User: This site on the growth inhibitor PemK, from Pseudonocardiales, mixes greasy side chains with charged ones across a helix, a short strand and the chain's end. How can an 86-residue minibinder cover the first kind while satisfying the second?

Target: MRRGELWRSPSSIRDRVVLLVTSQTLIDQGVTMLYAVEATADDPGPSLLTIPVLVAGQQHWLNIQRGLTRVYRGNLTESYGMAGPAVLEQLDALLRVALDL

Starting binder: HSLYKVRILTEGGFEILIIVKAANPDRVSILIQVGQNFLLYQIRGNVTRIWMYAESEEIKELFEEILEEAKEKVEELAKELAEEEQ

The two are predicted to dock like this:
Amino acid sequence: MRRGELWRSPSSIRDRVVLLVTSQTLIDQGVTMLYAVEATADDPGPSLLTIPVLVAGQQHWLNIQRGLTRVYRGNLTESYGMAGPAVLEQLDALLRVALDL
Amino acid sequence: HSLYKVRILTEGGFEILIIVKAANPDRVSILIQVGQNFLLYQIRGNVTRIWMYAESEEIKELFEEILEEAKEKVEELAKELAEEEQ
Repeated sequence: MRRGELWRSPSSIRDRVVLLVTSQTLIDQGVTMLYAVEATADDPGPSLLTIPVLVAGQQHWLNIQRGLTRVYRGNLTESYGMAGPAVLEQLDALLRVALDL
Repeated sequence: HSLYKVRILTEGGFEILIIVKAANPDRVSILIQVGQNFLLYQIRGNVTRIWMYAESEEIKELFEEILEEAKEKVEELAKELAEEEQ
């Protein structure tokens, strides 16, 4: 399990895909709650703080403003692998802007 | 004071998103996005950092142009604030 990995994270409400953003140090320590950004298959159009990403070959979009969430480690069911390096660089930049870092 | 500017420019079927935040001269963020391409310029105290991913020289030149314009706006605001202190 790594920062920047896309995971299936079903909830009681819907089937979700999330990209893990919690630091690798905390992930390695086994923390139960992880910060993540939801990836949705619905094209948002031109939207502030969004990033296109492929999940198992299907087009999704990360939305930092609406999709930043917490997930339980134990609820992650399937890995789709790492997001590409360009996506991760853009994600980091957008997180800095969104969180005023 | 904070300065926010969000602009969407359509040319040839793509969108450009620009965010400028300037809380003071020591805390500035300028973000430019075109699809998966981006440039982020930041000042935090004495440190200036830049991150960029640009798929073409055309996008890189566009980012550099927009960044210089945004820097000029931030500098104008800082100058106005300094003059008010006198």

Advisor: Burying nonpolar surface generally helps, while polar groups that lose water need new partners. We can follow that balance by comparing each design with the incumbent, the best so far. All structures and outcomes here are computed, not measured.

User: Would the binder change F38W be expected to raise or lower binding?

Advisor: Neither; predicted binding stays about the same, so the start remains the incumbent. Either ring on strand 4 lies against target E89, Q90 and A93. Binder R44 gains a salt bridge to target D100, but binder G35 and Y53 lose contact with the target helix.

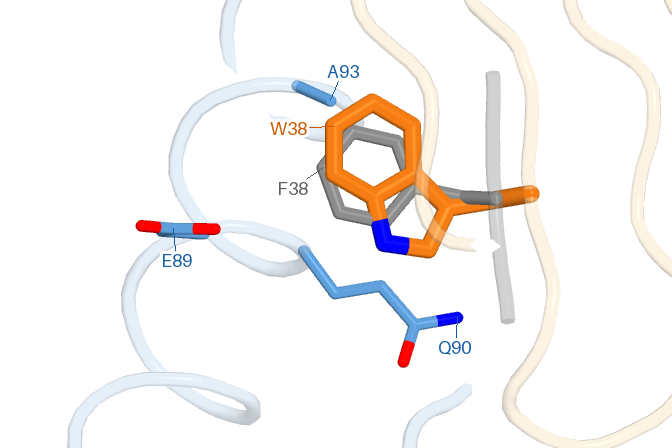
F38W beside target E89, Q90 and A93, with the old side chain gray, the new one orange and target residues blue. Only one of the repeated predictions is pictured each time, with dashes for its possible hydrogen bonds; the discussion ignores those that don't recur across predictions.

User: Do I19L, Q33K and E68K strengthen binding?

Advisor: No, modelled binding hardly moves, and none is kept. On strand 2, L19 retains target L48 but loses V97. On strand 3, K33 trades target L94 for L48 and a hydrogen bond to the T50 backbone. Position 68, on the binder's helix, has no stable contact either way.

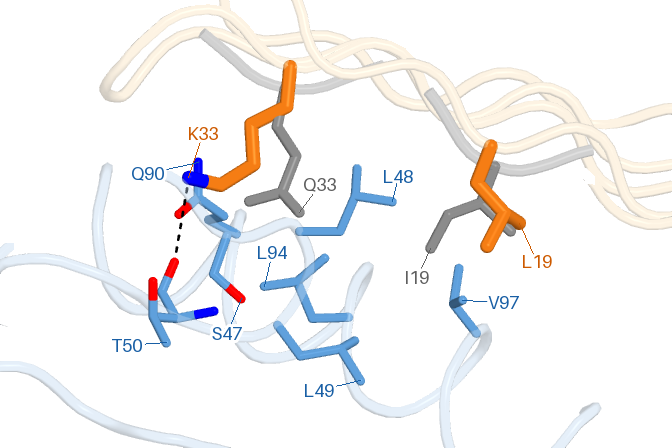
Q33K and I19L near target L48, T50, L94 and V97.

User: Up, down or flat after L17T, R27Q and L40T?

Advisor: Far down in the prediction, with no reliable docking. Binder L17 only grazes the target, but R27 forms a salt bridge with target D100, and L40 covers target A93 and R96. Losing charge and nonpolar surface together may explain it.

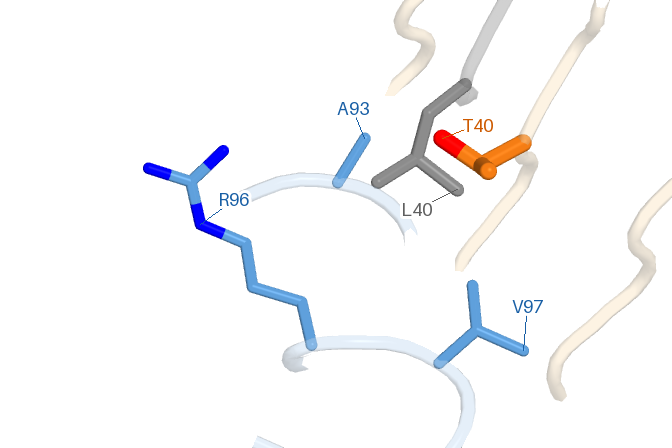
L40T beside target A93, R96 and V97.

User: Do E15D, K21V and Q42R weaken or strengthen the grip?

Advisor: Neither; the predicted grip is essentially unchanged, and the incumbent stays. Strand 2 loses E15's contact with target P46 and K21's salt bridge to target D100. R42 gives up a hydrogen bond to target L101 and sits near the like charge of target R96. Binder R44 picks up target D100, perhaps compensating.

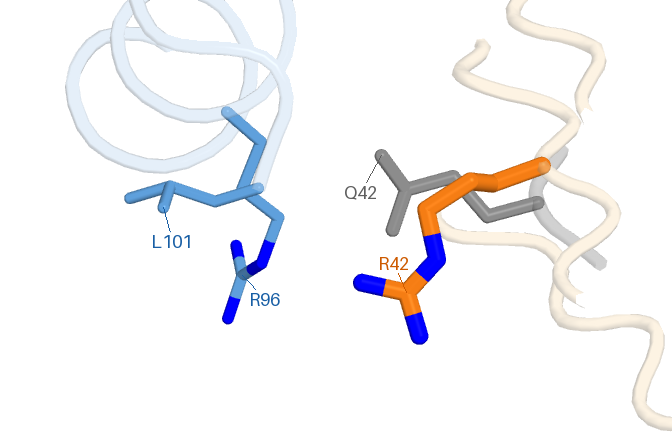
Q42R near target R96 and L101.

User: Judge Q42F, R44L and W51L: does binding drop?

Advisor: Yes, predicted binding drops steeply, and the binder's placement becomes uncertain. Binder Q42 and R44 hydrogen-bond to the backbone of target L101, which nonpolar side chains cannot do, and W51 rests on target R96. Any of these losses could matter.

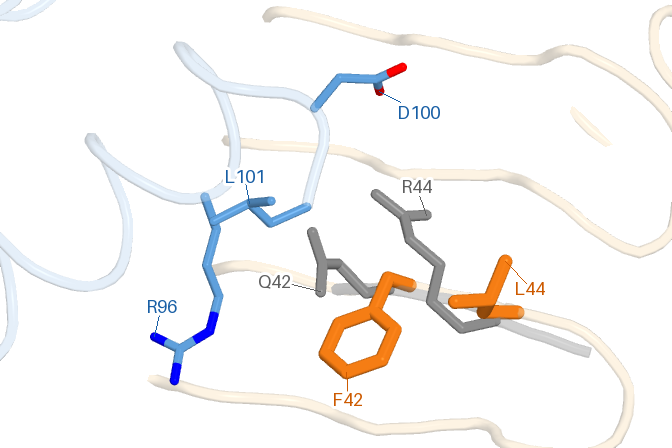
Q42F and R44L laid onto the earlier pose, near target R96, D100 and L101.

User: Would L17M, I19R and L40E raise or lower binding?

Advisor: Lower it greatly, the model predicts, with no convincing complex. Binder L17 is peripheral, but I19 touches target L48 and V97, and L40 lies over target A93. Putting charges against that nonpolar surface is probably costly.

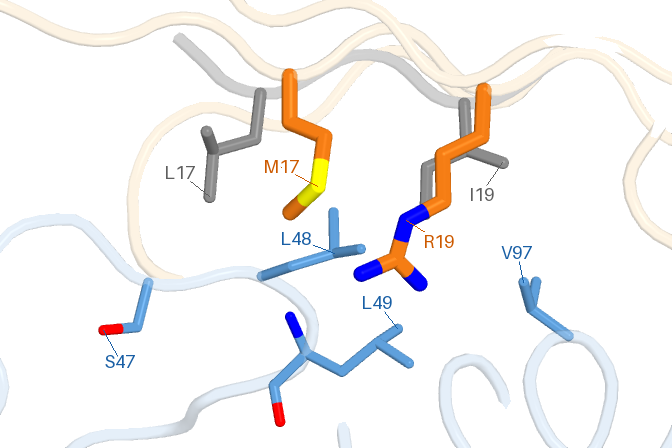
I19R and L17M laid onto the earlier pose, near target S47, L48 and V97.

User: Does I19L alone strengthen binding?

Advisor: Yes, predicted binding strengthens, and this becomes the incumbent. Leucine keeps target L48 and V97, while binder L17 gains target P46 and binder L40 gains target V97. Its different branching may let its neighbours settle better. Earlier, Q33K or E68K apparently masked the benefit.

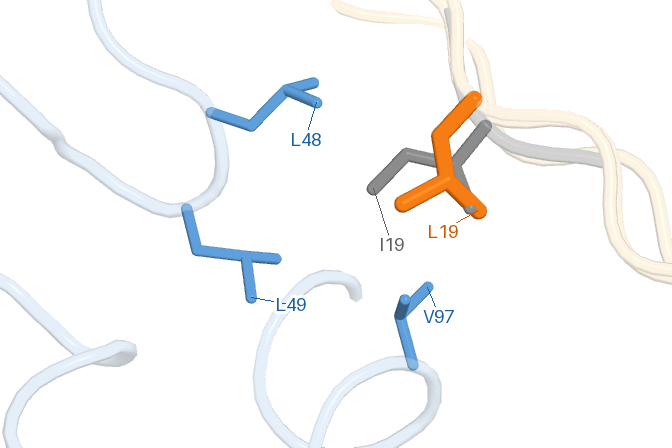
I19L beside target L48, L49 and V97.

User: Up, down or flat after L40F?

Advisor: Sharply down, by prediction, with no dependable binding mode. The strand 4 leucine fits against target A93, R96 and V97, and a larger, rigid ring probably cannot. Being hydrophobic seems insufficient here.

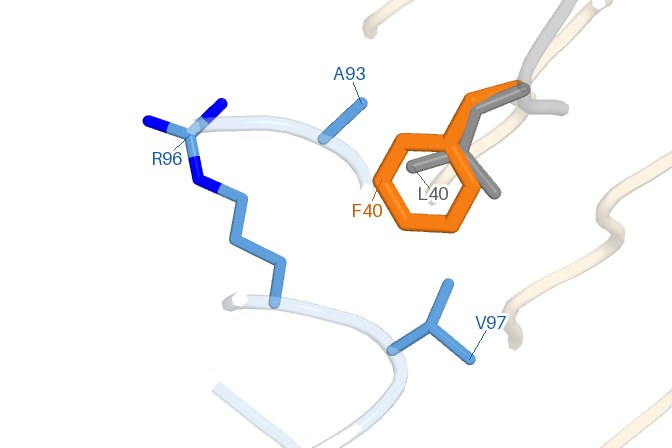
L40F beside target A93, R96 and V97.

User: Does Q33E weaken or strengthen the grip?

Advisor: It greatly weakens the modelled grip, leaving no trustworthy arrangement. In the incumbent, Q33 touches target L94 and hydrogen-bonds to the backbone of target L49 and T50. Glutamate is similar in size, but it cannot donate hydrogen bonds and probably buries a negative charge near backbone oxygens.

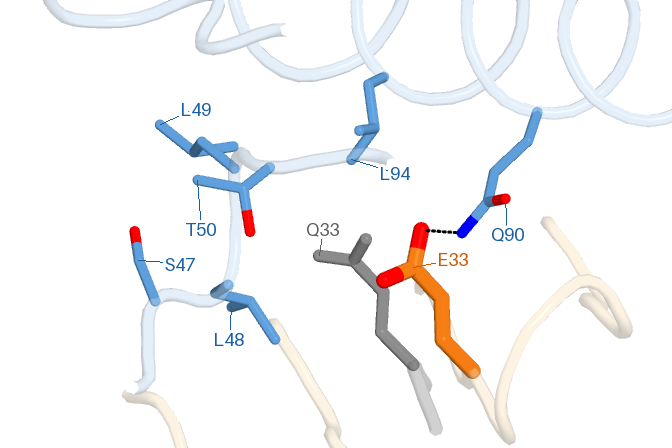
Q33E near target L49, T50 and L94.

User: Judge R27Y, Q33F and R44V: does binding drop?

Advisor: Yes, computed binding falls a long way, without a settled complex. Binder R27 and R44 both pair with target D100, and their replacements are uncharged. F33 also cannot form glutamine's side-chain hydrogen bonds. The costs cannot be separated.

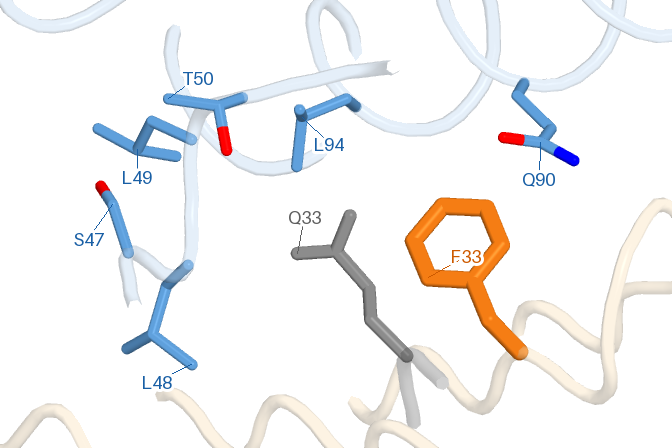
Q33F near target L49, T50 and L94.

User: Would Y53F raise or lower binding?

Advisor: Neither is expected, and the incumbent stands. Both rings on strand 5 rest against target A86, suggesting that the hydroxyl adds little.

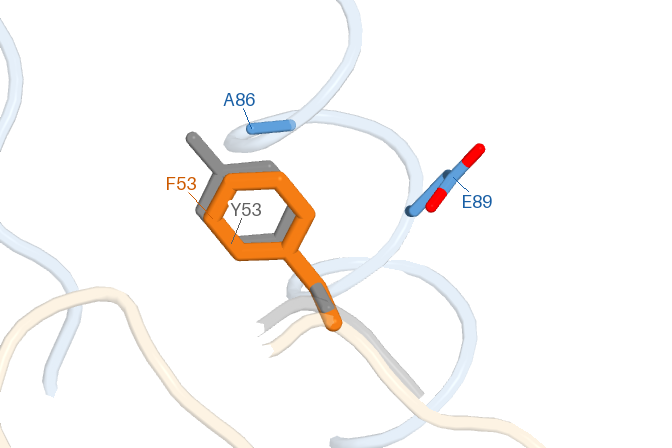
Y53F beside target A86 and E89.

User: Does Q42V strengthen binding?

Advisor: No, predicted binding weakens, so Q42 stays. Valine loses the hydrogen bond from strand 4 to the backbone of target L101 and makes no lasting contact. The design containing Q42R lacks that bond too, without a net penalty, so side-chain length or polarity may also matter.

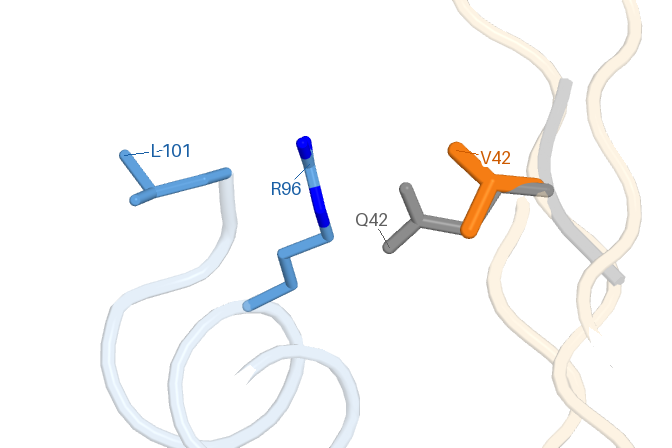
Q42V near target R96 and L101.

User: Up, down or flat after Q33K, Q36L and W51Y?

Advisor: Up in the prediction, and all three enter the incumbent. K33 leaves target L49 and L94, keeps the T50 backbone bond, touches L48 and hydrogen-bonds to Q90. In the binder's loop, where Q36 only skims the surface, L36 covers target P52, A86 and V87, and its backbone bonds to Q90. Y51 keeps tryptophan's contact with target R96 and adds a hydrogen bond. Covering the nonpolar patch plausibly helps, but no change can take sole credit.

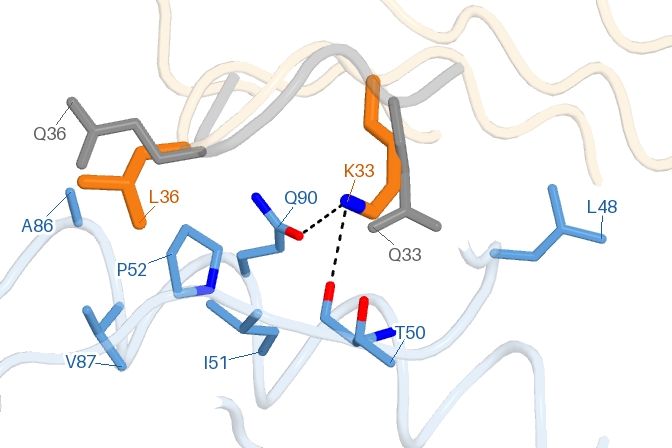
Q33K and Q36L among target L48, T50, P52, A86, V87 and Q90.

User: Does Y53R weaken or strengthen the grip?

Advisor: Neither; the computed grip is much the same, so the incumbent holds. Arginine keeps target A86 and adds packing and a salt bridge with target E89. The cost of stripping water from those charges may offset their attraction.

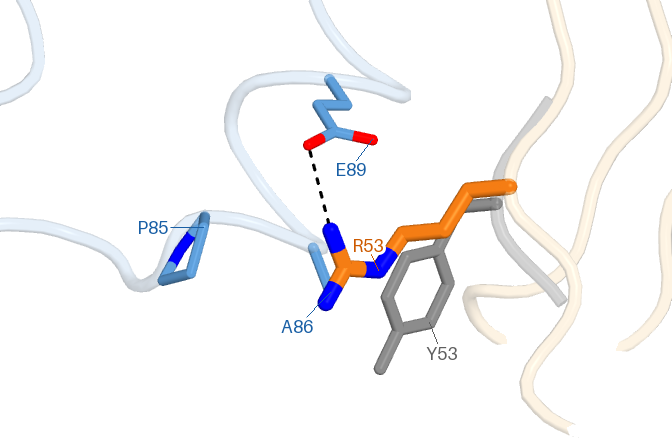
Y53R beside target P85, A86 and E89.

User: Judge E15L, R27K and F38L: does binding drop?

Advisor: Yes, a large drop is predicted, with no clear docking. L15 cannot make glutamate's hydrogen bond to the target S47 backbone. K27 keeps the charge but has less reach toward target D100, and L38 offers less surface to target E89, Q90 and A93. Each could contribute.

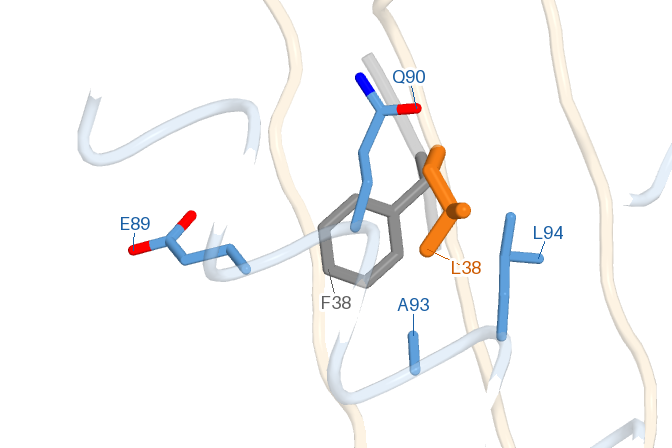
F38L beside target E89, Q90, A93 and L94.

User: Would K21R, K33Q and L40F raise or lower binding?

Advisor: Lower it severely, according to the model, which cannot place the binder reliably. R21 retains the charge facing target D100, and Q33 restores a previously tolerated residue near target T50. L40F is the main suspect, since it causes a large loss alone.

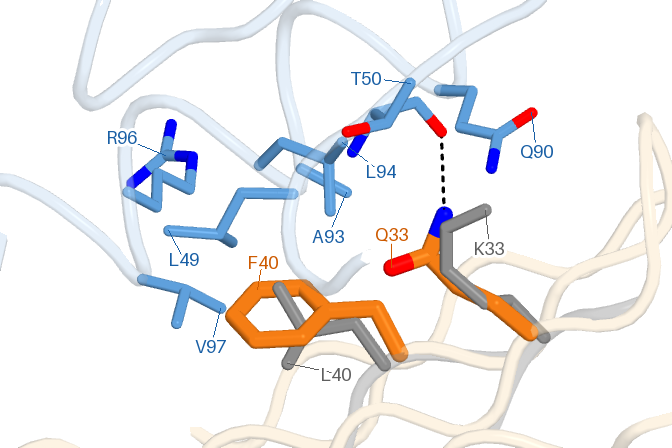
K33Q and L40F near target T50, Q90, A93, R96 and V97.

User: Do S29T, M52S and Y53R strengthen binding?

Advisor: Yes, modelled binding strengthens, making this the incumbent. T29 on strand 3 now brushes target V97, position 52 only grazes target E89 before and after, and R53 again keeps target A86 and pairs with E89. Since Y53R alone is neutral, the other changes or the combination seem to matter; the contacts do not show how.

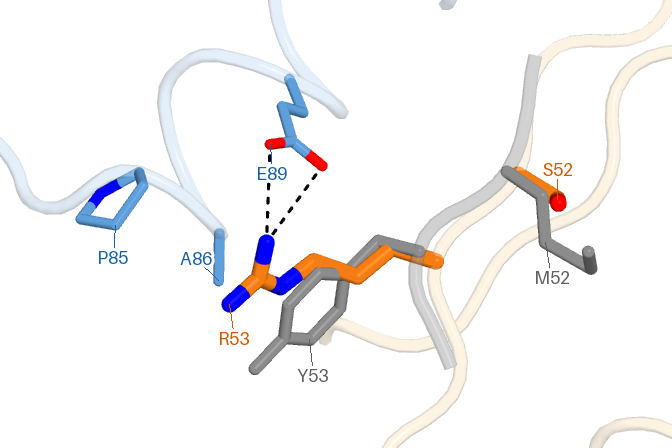
Y53R and M52S near target P85, A86 and E89.

User: Up, down or flat after R53A?

Advisor: Down, as computed, so R53 stays. Alanine loses target A86 and the E89 salt bridge, and binder K21 also loses target D100. Since tyrosine, phenylalanine and arginine perform alike, reaching target A86 may matter more than charge.

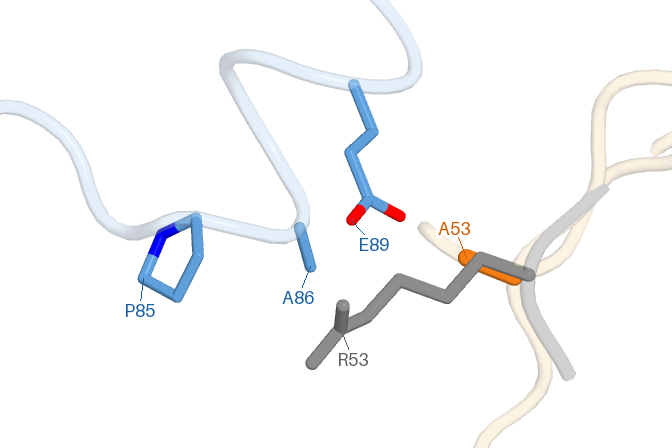
R53A beside target P85, A86 and E89.

User: Do L3K, V20G and V34D weaken or strengthen the grip?

Advisor: They weaken the predicted grip and are not kept. None of these strand positions steadily touches the target, yet binder L17 loses target P46 and S47, and binder L19 loses target L48. Binder E15 and K33 gain packing against target L48 and Q90, respectively. Glycine and aspartate suit strands poorly, so the sheet may distort.

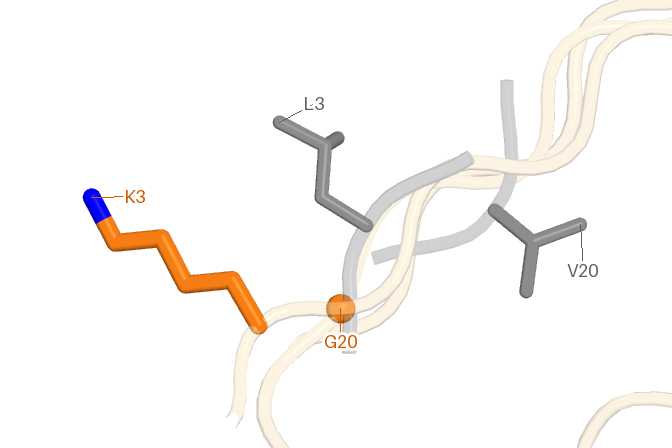
L3K and V20G, with the old binder laid onto the new pose and no target residue close enough to draw.

User: Which design is best overall?

Advisor: The one carrying I19L, S29T, Q33K, Q36L, W51Y, M52S and Y53R. Its predicted binding is far better than the start's, and its interface is modelled with confidence.

Final binder: HSLYKVRILTEGGFEILILVKAANPDRVTILIKVGLNFLLYQIRGNVTRIYSRAESEEIKELFEEILEEAKEKVEELAKELAEEEQ

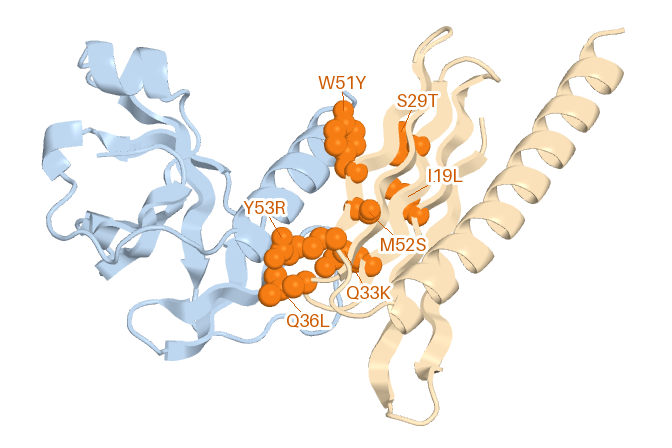
The final complex, with the target pale blue, the binder pale orange and side chains that differ from the start as orange spheres.

User: What does this target want from a binder?

Advisor: The predictions favor a sheet with a closely fitted nonpolar centre. Binder L17 and L19 meet target L48, while binder L31, F38 and L40 line the target helix around A93, L94 and V97. Shape counts: leucine beats isoleucine at 19 and phenylalanine at 40. Binder L36 extends the cover to target P52 and V87, though its support comes only from combined changes.

Around that centre, they favor a hydrogen-bond donor at binder 33 for the target T50 backbone, a long polar residue at 42, and a side chain at 53 large enough to reach target A86. Combined changes also point, less firmly, to arginines at binder 27 and 44 for target D100 and an aromatic ring at 51 against target R96.

They argue against bulk at binder 40, charge at 19 or 40, an acid at 33, stripping the polar groups that face the target's end, and putting poor strand formers in the supporting sheet.